# Antibody mutations at a strand and helix of an ETC complex I subunit

The antibody Fv covered the N-terminal strand and one face of the neighbouring helix of an ETC complex I subunit from Burkholderiales. This surface offered exposed backbone beside a hydrophobic strip bordered by charged residues.

Target sequence: MGKYRIAACPRQLPSGQFAAQVSIASGHGSASTDRVMRFHSEFASHDAAARYAVEQGIDWVRASTRPH

Starting design: VH: QVQLVQSGAEVKKPGSSVKVSCKSSGGSIARYWVSWVRQAPGQGLDWMGGILPDVDIVAYAQKFQGRVTISADIFSNTAYMELNSLTSEDTAVYFCARDRELNLMGVLDVWGQGTTVTVSS VL: QSALTQPPAVSGTPGQRVTISCSGSDSNIGKNDVNWYQQFPGTAPKLLIYSNNKRPSVVPDRFSGSKSGTSASLAISGLQSEDEAEYYCAALDGSLTAIVFGGGTQLTVL

The predicted pose of the binder on its target:
């Protein structure tokens, strides 16, 4: 059914490093809600920040949807 | 060895919808991205979207957003792609493919045999 | 237009080395690994190269890949008639939420 959409959205800092950030959306159409998760971790490249953020976002969803 | 077997060819009228199935044997799809890729006659590969089944995370290519629904049933080890509002431009072979690595999308390792969808009046 | 640009066709003779180029941008190849797929007529694509230059065990070592900047290259040495196929490069976009393919290159073995 596809309850979640996930996208890395690293934020470039004045230092030239990238702050890890991920967007997680749930719901459909006008009922959609978004959560942006920001991490303290900084990375030298956009790709490194994006991969870290995606892995953290997947872990968060997995923990939030896991049955007992 | 992991194998993906897709549902059979379909002939559809414009305005209708099609749902293609992709059953995995020899390995679970639960923690792997399963992507859908189409190829119109004489054309290249066109990624439509994918799903990470155990957490129900989906991604859609922008050109298909709103027309495509991708889903999975972990218990039957099967992924599905449904495309609505069909036109003749949707005539293509539709492939499913499972990613090589857990959790991460990008490397389409195992491919289904393809499902031909013909849209004609 | 494809986000990744490949020549539409290349050709070679048996035993020769050919290369197929793939040109992208900072937002895809510049950030992310390149994969290559081989497709014979009427069949599904097959993973040929992943992570820029790695081969699945079933793929002969005469296939090799490389990446530099925003471009990638597939090389086929010792060209054989069975290498006649369509070849696609692919990479993730910068948000890691979509796979983009090149337009494909038809290799003809003369």
């Amino acid at each position: 059914m596809g309850k979640y959409r996930i996208a890395a959205c690293p934020r470039q800092l004045p230092s030239g490093q990238f702050a890890a950030q991920v967007s997680i959306a749930s719901g459909h159409g006008s009922a959609s809600t978004d959560r942006v998760m920001r991490f303290h971790s900084e990375f030298a490249s956009h790709d490194a920040a994006a991969r870290y953020a995606v892995e953290q976002g997947i872990d968060w969803v997995r923990a939030s949807t896991r049955p007992h | 060895q992991v194998q993906l077997v897709q549902s059979g060819a379909e002939v559809k009228k414009p305005g209708s919808s099609v749902k293609v199935s992709c059953k995995s044997s020899g390995g679970s799809i639960a923690r792997y991205w399963v992507s859908w890729v189409r190829q119109a006659p004489g054309q290249g590969l066109d990624w439509m979207g994918g799903i990470l089944p155990d957490v129900d995370i989906v991604a859609y290519a922008q050109k298909f957003q709103g027309r495509v629904t991708i889903s999975a049933d972990i218990f039957s080890n099967t992924a599905y792609m449904e495309l609505n509002s069909l036109t003749s431009e949707d005539t293509a072979v539709y492939f499913c493919a499972r990613d090589r690595e857990l959790n991460l999308m990008g490397v389409l390792d195992v491919w289904g045999q393809g499902t031909t969808v013909t849209v004609s009046s | 237009q494809s986000a990744l640009t490949q020549p539409p066709a290349v050709s070679g003779t048996p035993g020769q080395r050919v290369t197929i180029s793939c040109s992208g941008s900072d937002s895809n190849i510049g950030k992310n690994d390149v994969n290559w797929y081989q497709q014979f007529p009427g069949t599904a694509p097959k993973l040929l190269i992943y992570s820029n230059n790695k081969r699945p065990s079933v793929v002969p070592d005469r296939f090799s890949g490389s990446k530099s900047g925003t471009s990638a290259s597939l090389a086929i040495s010792g060209l054989q008639s069975e290498d006649e196929a369509e070849y696609y490069c692919a990479a993730l976009d910068g948000s890691l939420t979509a796979i983009v393919f090149g337009g494909g290159t038809q290799l003809t073995v003369l």

Structures and binding effects were all model predictions, and experiments might show otherwise. Binder residues carry H: (heavy chain) or L: (light chain), target residues have no prefix, and numbering is sequential along each chain. Each round mutated the parent, the best design up to that point.

## Round 1

H:R31->Y, H:L52->W, H:N103->Q and L:G94->T were combined. H:R31 lay against R62, H:L52 and H:N103 touched I58, H:N103 hydrogen-bonded to R62, and L:G94 grazed H46 and A50.

The variant was predicted to bind far more weakly and was dropped. It could not be placed reliably, although four enlarged residues may have crowded the helix.

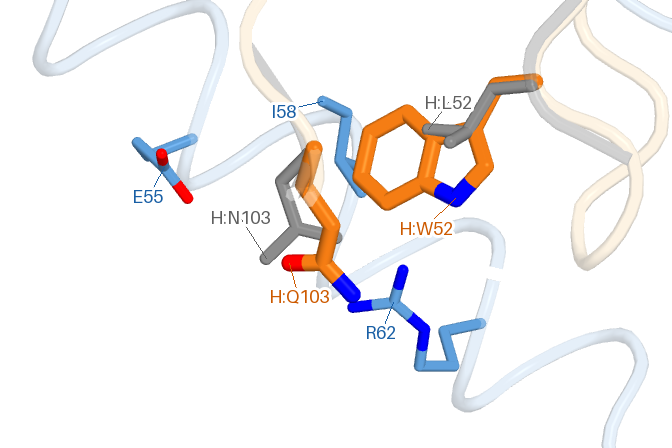
H:N103->Q and H:L52->W are overlaid on the parent's pose near E55, I58 and R62, with old side chains gray, new ones orange and target residues blue. Only one of the repeated predictions is pictured each time, with dashes for its possible hydrogen bonds; the discussion ignores those that don't recur across predictions.

## Round 2

H:L52->F, H:V58->I and L:L96->V reshaped hydrophobic side chains. H:L52 met I58, H:V58 touched G2 and R5 while pairing with the Y4 backbone, and L:L96 rested on A50, R51 and V54.

The combination came out far behind in the prediction. Its binding geometry was uncertain, but preserving hydrophobicity was apparently not enough.

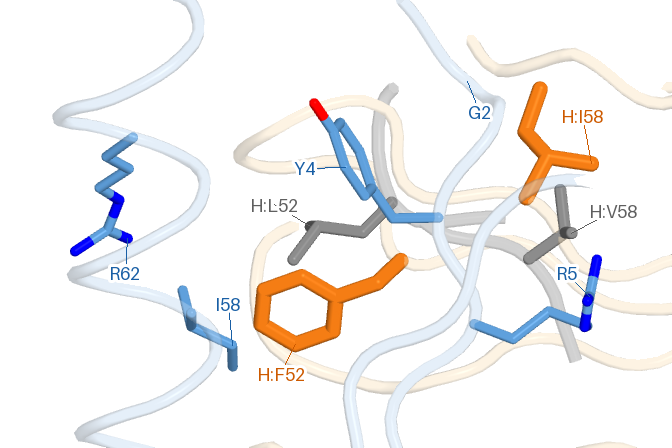
H:V58->I and H:L52->F are shown with G2, Y4, R5 and I58.

## Round 3

The mutations were H:D56->E, H:L104->V and L:L96->F. H:D56 touched G2 and K3 and made backbone hydrogen bonds with K3 and Y4. H:L104 met E55, and L:L96 covered A50, R51 and V54.

Predicted binding was weaker, so the parent stayed. No dependable structure emerged to show which mutation was responsible.

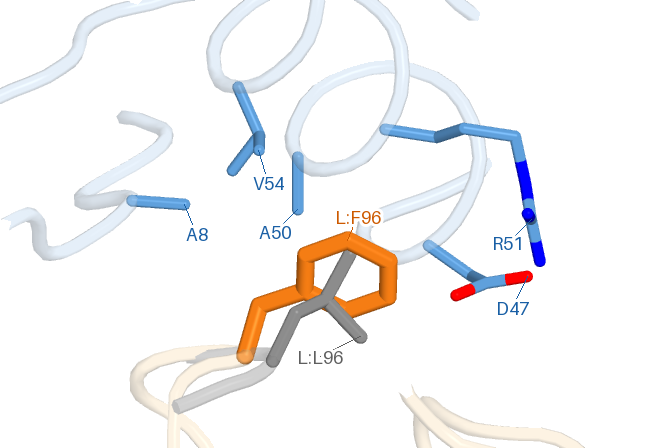
L:L96->F is shown with A50, R51 and V54.

## Round 4

H:L52->R, H:D56->Y and L:S95->T altered, respectively, a contact with I58, the backbone partner of K3 and Y4, and the backbone partner of A8.

This variant fell far behind in the prediction and had no clear placement. Putting a charge against hydrophobic I58 may have contributed.

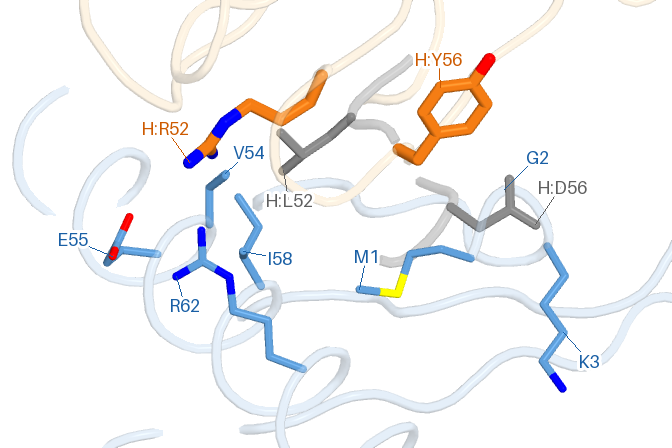
H:D56->Y and H:L52->R appear with G2, K3, E55 and I58.

## Round 5

H:R31->H, H:L52->V and H:V58->I changed residues lying against R62, I58 and the G2–R5 stretch, respectively.

Binding was predicted to be much weaker, and the new contacts were unresolved. Every H:L52 replacement had accompanied a large loss, suggesting that leucine suited I58, although none was tested alone.

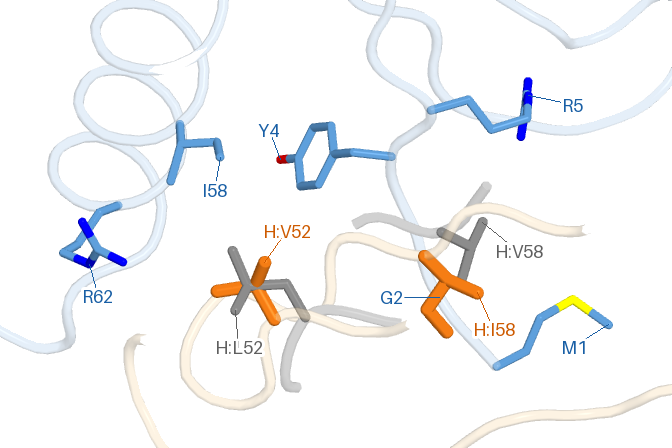
H:V58->I and H:L52->V appear with G2, Y4, R5 and I58.

## Round 6

L:L96->V alone shortened the side chain resting on A50, R51 and V54.

The mutant was predicted to bind far more weakly. No trustworthy arrangement emerged, but the shorter, β-branched valine probably could not fill this patch. This mutation could also account for the loss in round 2.

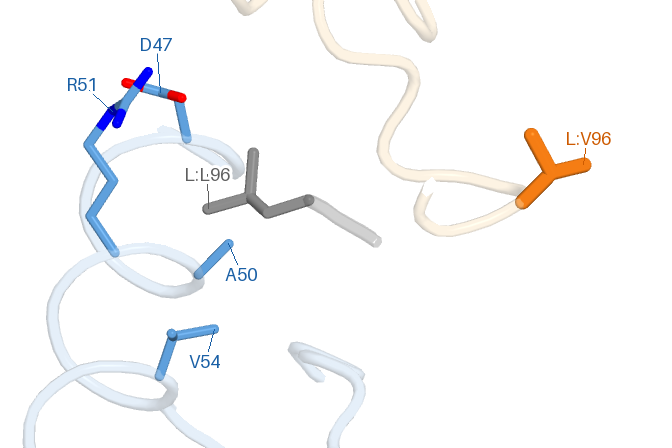
L:L96->V is overlaid on the parent's pose beside A50, R51 and V54.

## Round 7

H:D56->W, H:I57->Y, H:V58->T and L:T97->V ran along the target strand. H:D56 and H:V58 paired with its backbone, H:I57 contacted Y4, I6, I58 and V61, and L:T97 touched A7.

The set came out far behind in the prediction, leaving the starting design as parent. The complex was poorly defined; two bulky aromatics may have disrupted the strand pairing.

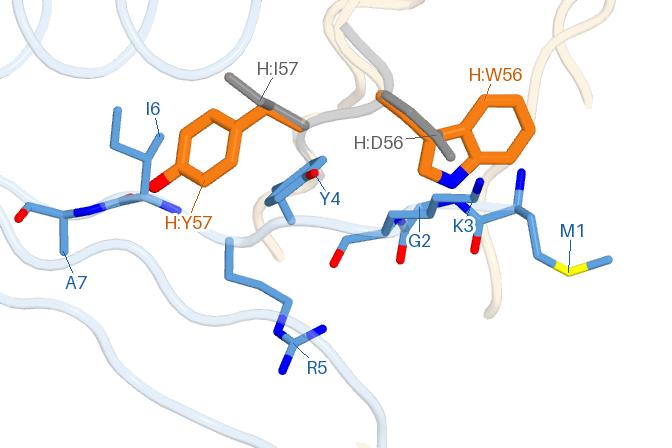
H:I57->Y and H:D56->W are overlaid on the parent's pose near K3, Y4 and I6.

## Round 8

L:G94->A added a methyl group in CDR-L3, where glycine had only brushed H46 and A50.

The mutant was predicted to bind far more tightly and became the parent. Alanine added just a glancing contact with A8, too little to explain the gain. It may have stiffened the loop that held L:S95 and L:L96 against the target.

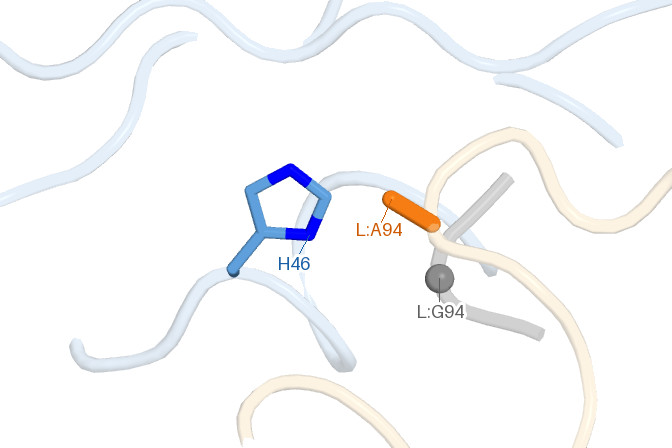
L:G94->A is shown beside target H46.

## Round 9

L:D33->N, L:A94->S and L:A98->S came together. L:D33 sat near the like-charged D47, L:A94 skimmed A8, H46 and A50, and L:A98 had no persistent contact.

The prediction was about level with the parent, which was retained. L:N33 grazed R51, L:S94 kept alanine's contacts, and L:S98 stayed clear. Removing the negative charge brought no evident benefit in this combination.

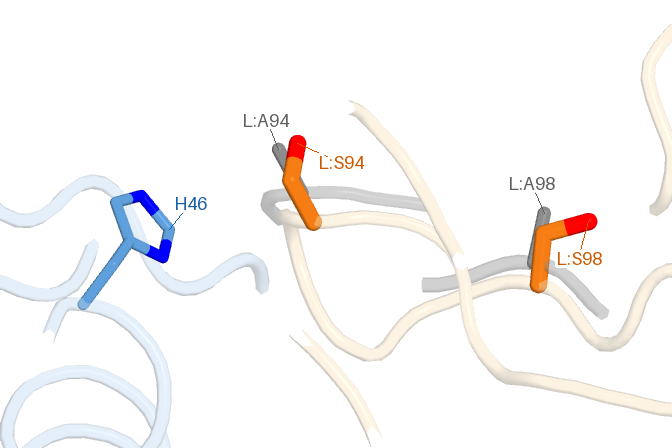
L:A94->S and L:A98->S are shown with target H46.

## Round 10

The mutations were H:R31->Y, H:D56->E and H:N103->V. H:R31 lay near R62, H:D56 touched K3 and paired with Y4, and H:N103 hydrogen-bonded to E55 and R62.

Much weaker binding was predicted, and the parent stood. The geometry was uncertain, but valine's side chain cannot form asparagine's hydrogen bonds, a plausible cost.

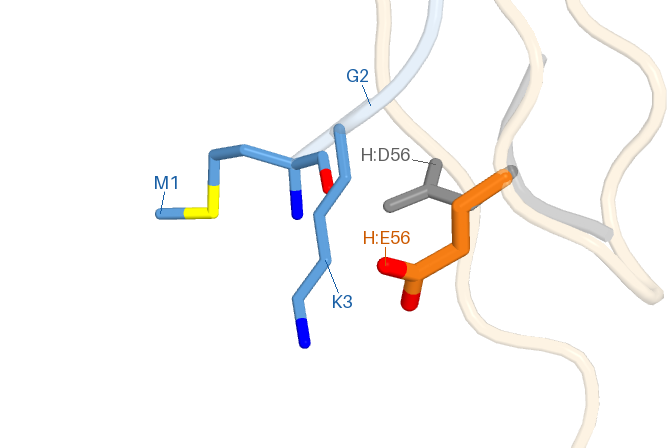
H:D56->E appears with M1, G2 and K3.

## Round 11

H:V58->T changed a backbone partner of Y4, and L:N32->L changed a residue just reaching D47.

The pair came out ahead in the prediction and was carried forward. H:T58 kept the pairing and touched G2, while L:L32 settled against D47. Elsewhere, H:N103 leaned onto E55, L:A94 gained a backbone hydrogen bond to H46, and H:I57 lost contact with I58. Either mutation could have helped; threonine preserves the β-branching that suits a strand while adding a hydroxyl.

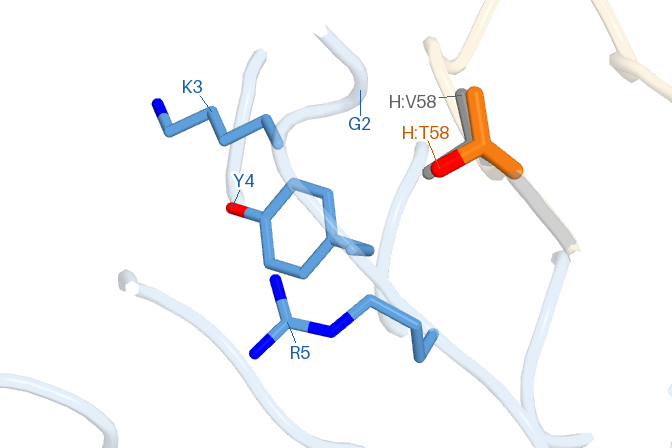
H:V58->T is shown with G2, K3, Y4 and R5.

## Round 12

H:R31->K, H:D54->N, H:V55->D and H:L102->Y were combined. H:R31 touched R62, H:D54 formed a salt bridge with it, H:V55 lay on V61 and R62, and H:L102 brushed E55.

The variant was predicted to bind far more weakly and was discarded. Its contacts could not be assigned, but losing the salt bridge and placing a carboxylate against V61 were likely costs.

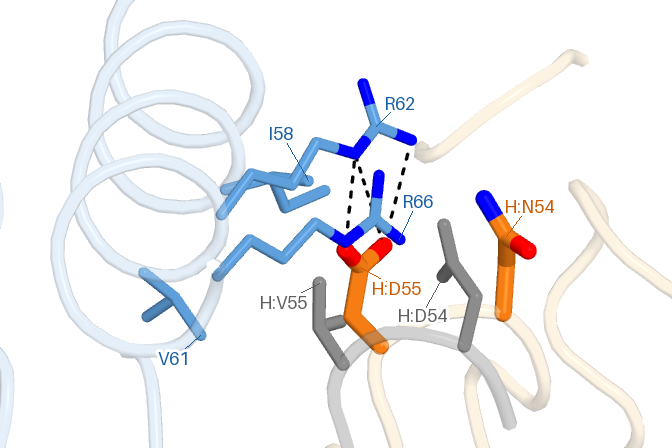
H:V55->D and H:D54->N appear with I58, V61 and R62.

## Round 13

H:D54->Y alone replaced the salt-bridge partner of R62.

It came out far behind in the prediction. With no reliable structure, the lost charge could not be separated from tyrosine's bulk, although charge loss would also fit round 12.

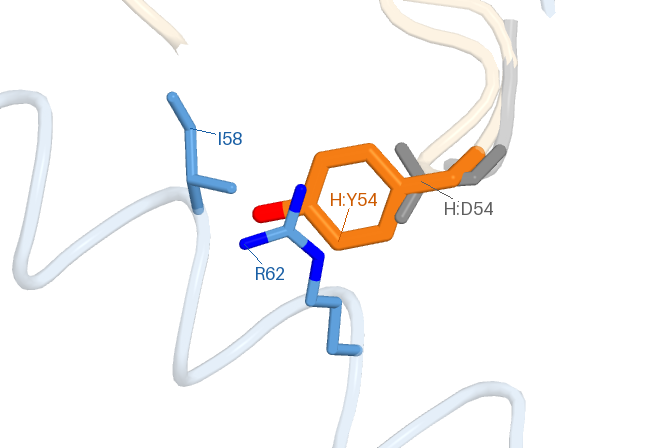
H:D54->Y is overlaid on the parent's pose near I58 and R62.

## Round 14

H:V55->I, L:D33->A and L:L96->F all faced the helix. H:V55 touched V61 and R62, L:D33 sat near D47, and L:L96 covered A8, A50, R51 and V54.

Tighter binding was predicted, and all three were kept. H:I55 additionally reached I58, as did H:N103, while L:F96 retained leucine's partners. L:A33 grazed D47, and L:L32 loosened from it. Fuller hydrophobic packing and reduced repulsion may have helped, although neutralizing L:D33 had shown no gain in round 9.

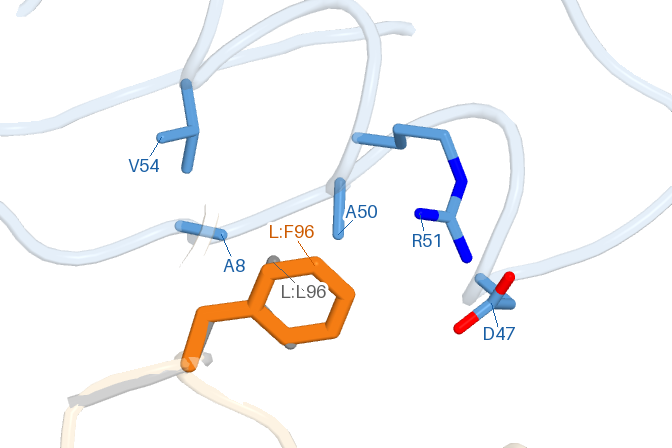
L:L96->F appears with A8, A50, R51 and V54.

## Round 15

The mutations were H:W33->Y, H:L102->R, H:V107->T and L:L32->S. The heavy-chain residues had no consistent target contact, and L:L32 skimmed H46 and D47.

The variant came out ahead in the prediction and became the parent. H:Y33 lightly touched I6, H:R102 grazed E55 and L:S32 grazed D47, while H:T107 stayed clear. L:K31 replaced L:A94 in making a backbone hydrogen bond to H46, and L:F96 traded V54 for D47. Attraction between H:R102 and E55 was possible, but these small shifts did not clearly explain the gain.

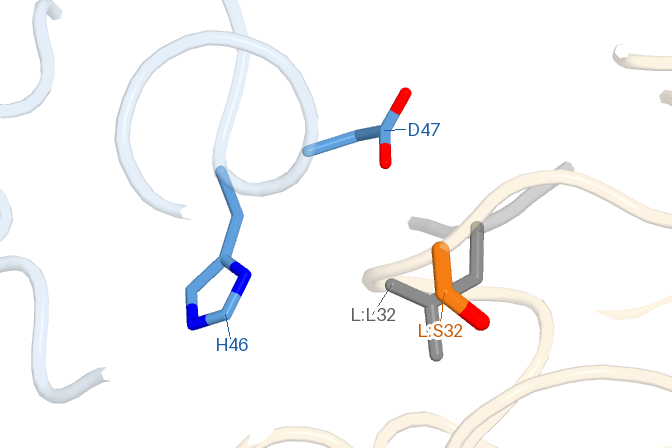
L:L32->S is shown with target H46 and D47.

## Round 16

H:R102->E, H:L104->A and L:K31->R came together. H:R102 brushed E55, H:L104 lay across R51, V54 and E55, and L:K31 engaged H46.

Predicted binding was essentially unchanged, so the parent remained. H:E102 still grazed E55 and L:R31 preserved the H46 interactions, but H:A104 lost its hold on the target. Neither the charge at H:102 nor the bulk at H:104 seemed essential, unless the mutations offset one another.

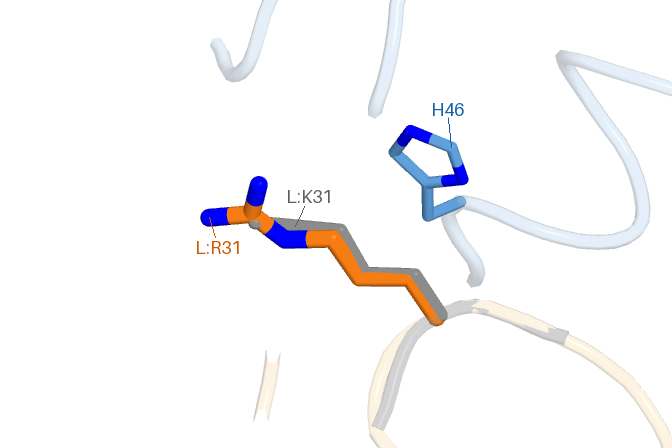
L:K31->R appears beside target H46.

## Round 17

H:R31->K, L:S32->L, L:A33->G and L:A94->V were combined. H:R31 lay against R62, L:S32 and L:A33 skimmed D47, and L:A94 brushed A8 and H46.

The variant was predicted to bind more weakly and was dropped. H:K31 stayed against R62, L:L32 pressed on D47 and L:G33 grazed it. L:V94 met H46 and gained a backbone hydrogen bond to it, while L:K31 lost its own and L:F96 left D47. Valine may have crowded the site, or glycine may have loosened CDR-L1.

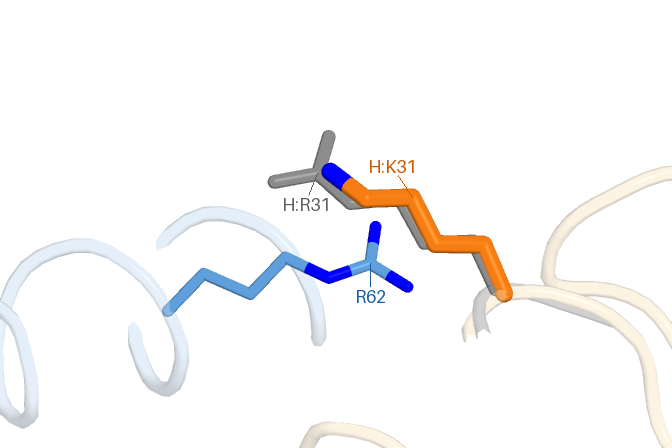
H:R31->K is shown beside R62.

## Round 18

H:Y33->I, L:S95->G and L:T97->M altered a faint contact with I6, the backbone partner of A8 and a contact with A7, respectively.

The set came out far behind in the prediction and was not kept. H:I33 lost the target, L:G95 still paired with A8, and L:M97 shifted to I6. L:A33 gained a backbone hydrogen bond to D47, but L:F96 lost R51. A flexible glycine and a long methionine may have unsettled CDR-L3.

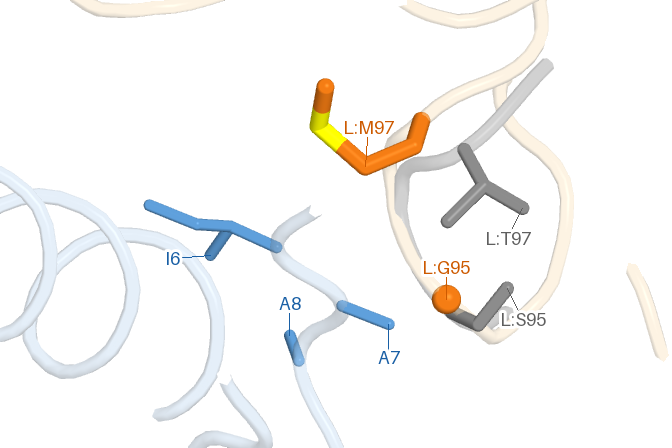
L:S95->G and L:T97->M appear with I6, A7 and A8.

## The resulting design and the target's preferences

The round 15 design was the best overall, with a confidently modelled interface and far tighter predicted binding than the start. It carried H:W33->Y, H:V55->I, H:V58->T, H:L102->R, H:V107->T, L:N32->S, L:D33->A, L:G94->A and L:L96->F.

Final design: VH: QVQLVQSGAEVKKPGSSVKVSCKSSGGSIARYYVSWVRQAPGQGLDWMGGILPDIDITAYAQKFQGRVTISADIFSNTAYMELNSLTSEDTAVYFCARDRERNLMGTLDVWGQGTTVTVSS VL: QSALTQPPAVSGTPGQRVTISCSGSDSNIGKSAVNWYQQFPGTAPKLLIYSNNKRPSVVPDRFSGSKSGTSASLAISGLQSEDEAEYYCAALDASFTAIVFGGGTQLTVL

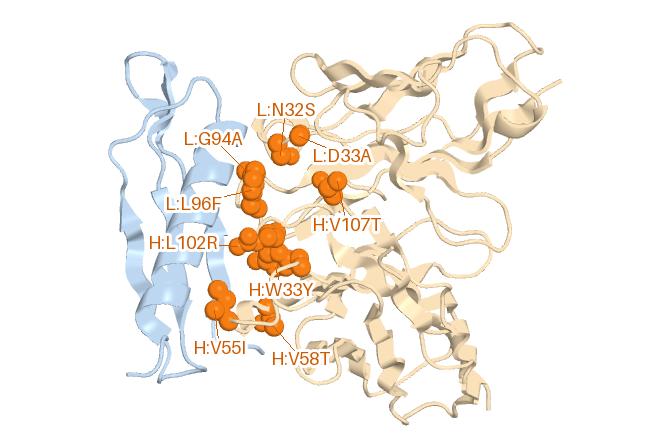
The final complex is shown with the target pale blue, the binder pale orange and side chains that differ from the start as orange spheres.

Along the strand, the predictions favored designs that paired backbones at both ends: H:D56 and H:T58 around K3 and Y4, and L:S95 with A8. Between these, H:I57 covered Y4 and I6, and L:T97 met A7. Along the helix, they favored aliphatic side chains at H:52 and H:55 over the I58–V61 patch, with a hydrogen-bonding H:N103 between E55 and R62. These preferences rested on combined mutations.

Single mutations gave firmer support for aspartate at H:54 opposite R62, alanine over glycine at L:94, and a hydrophobic side chain longer than valine at L:96, where both leucine and phenylalanine served. Positions H:102 and H:104 appeared more tolerant. The predictions argued against removing the salt bridge or shortening L:96 and, less certainly, against adding aromatic bulk along CDR-H2, placing charge on the hydrophobic patch or making CDR-L3 more flexible.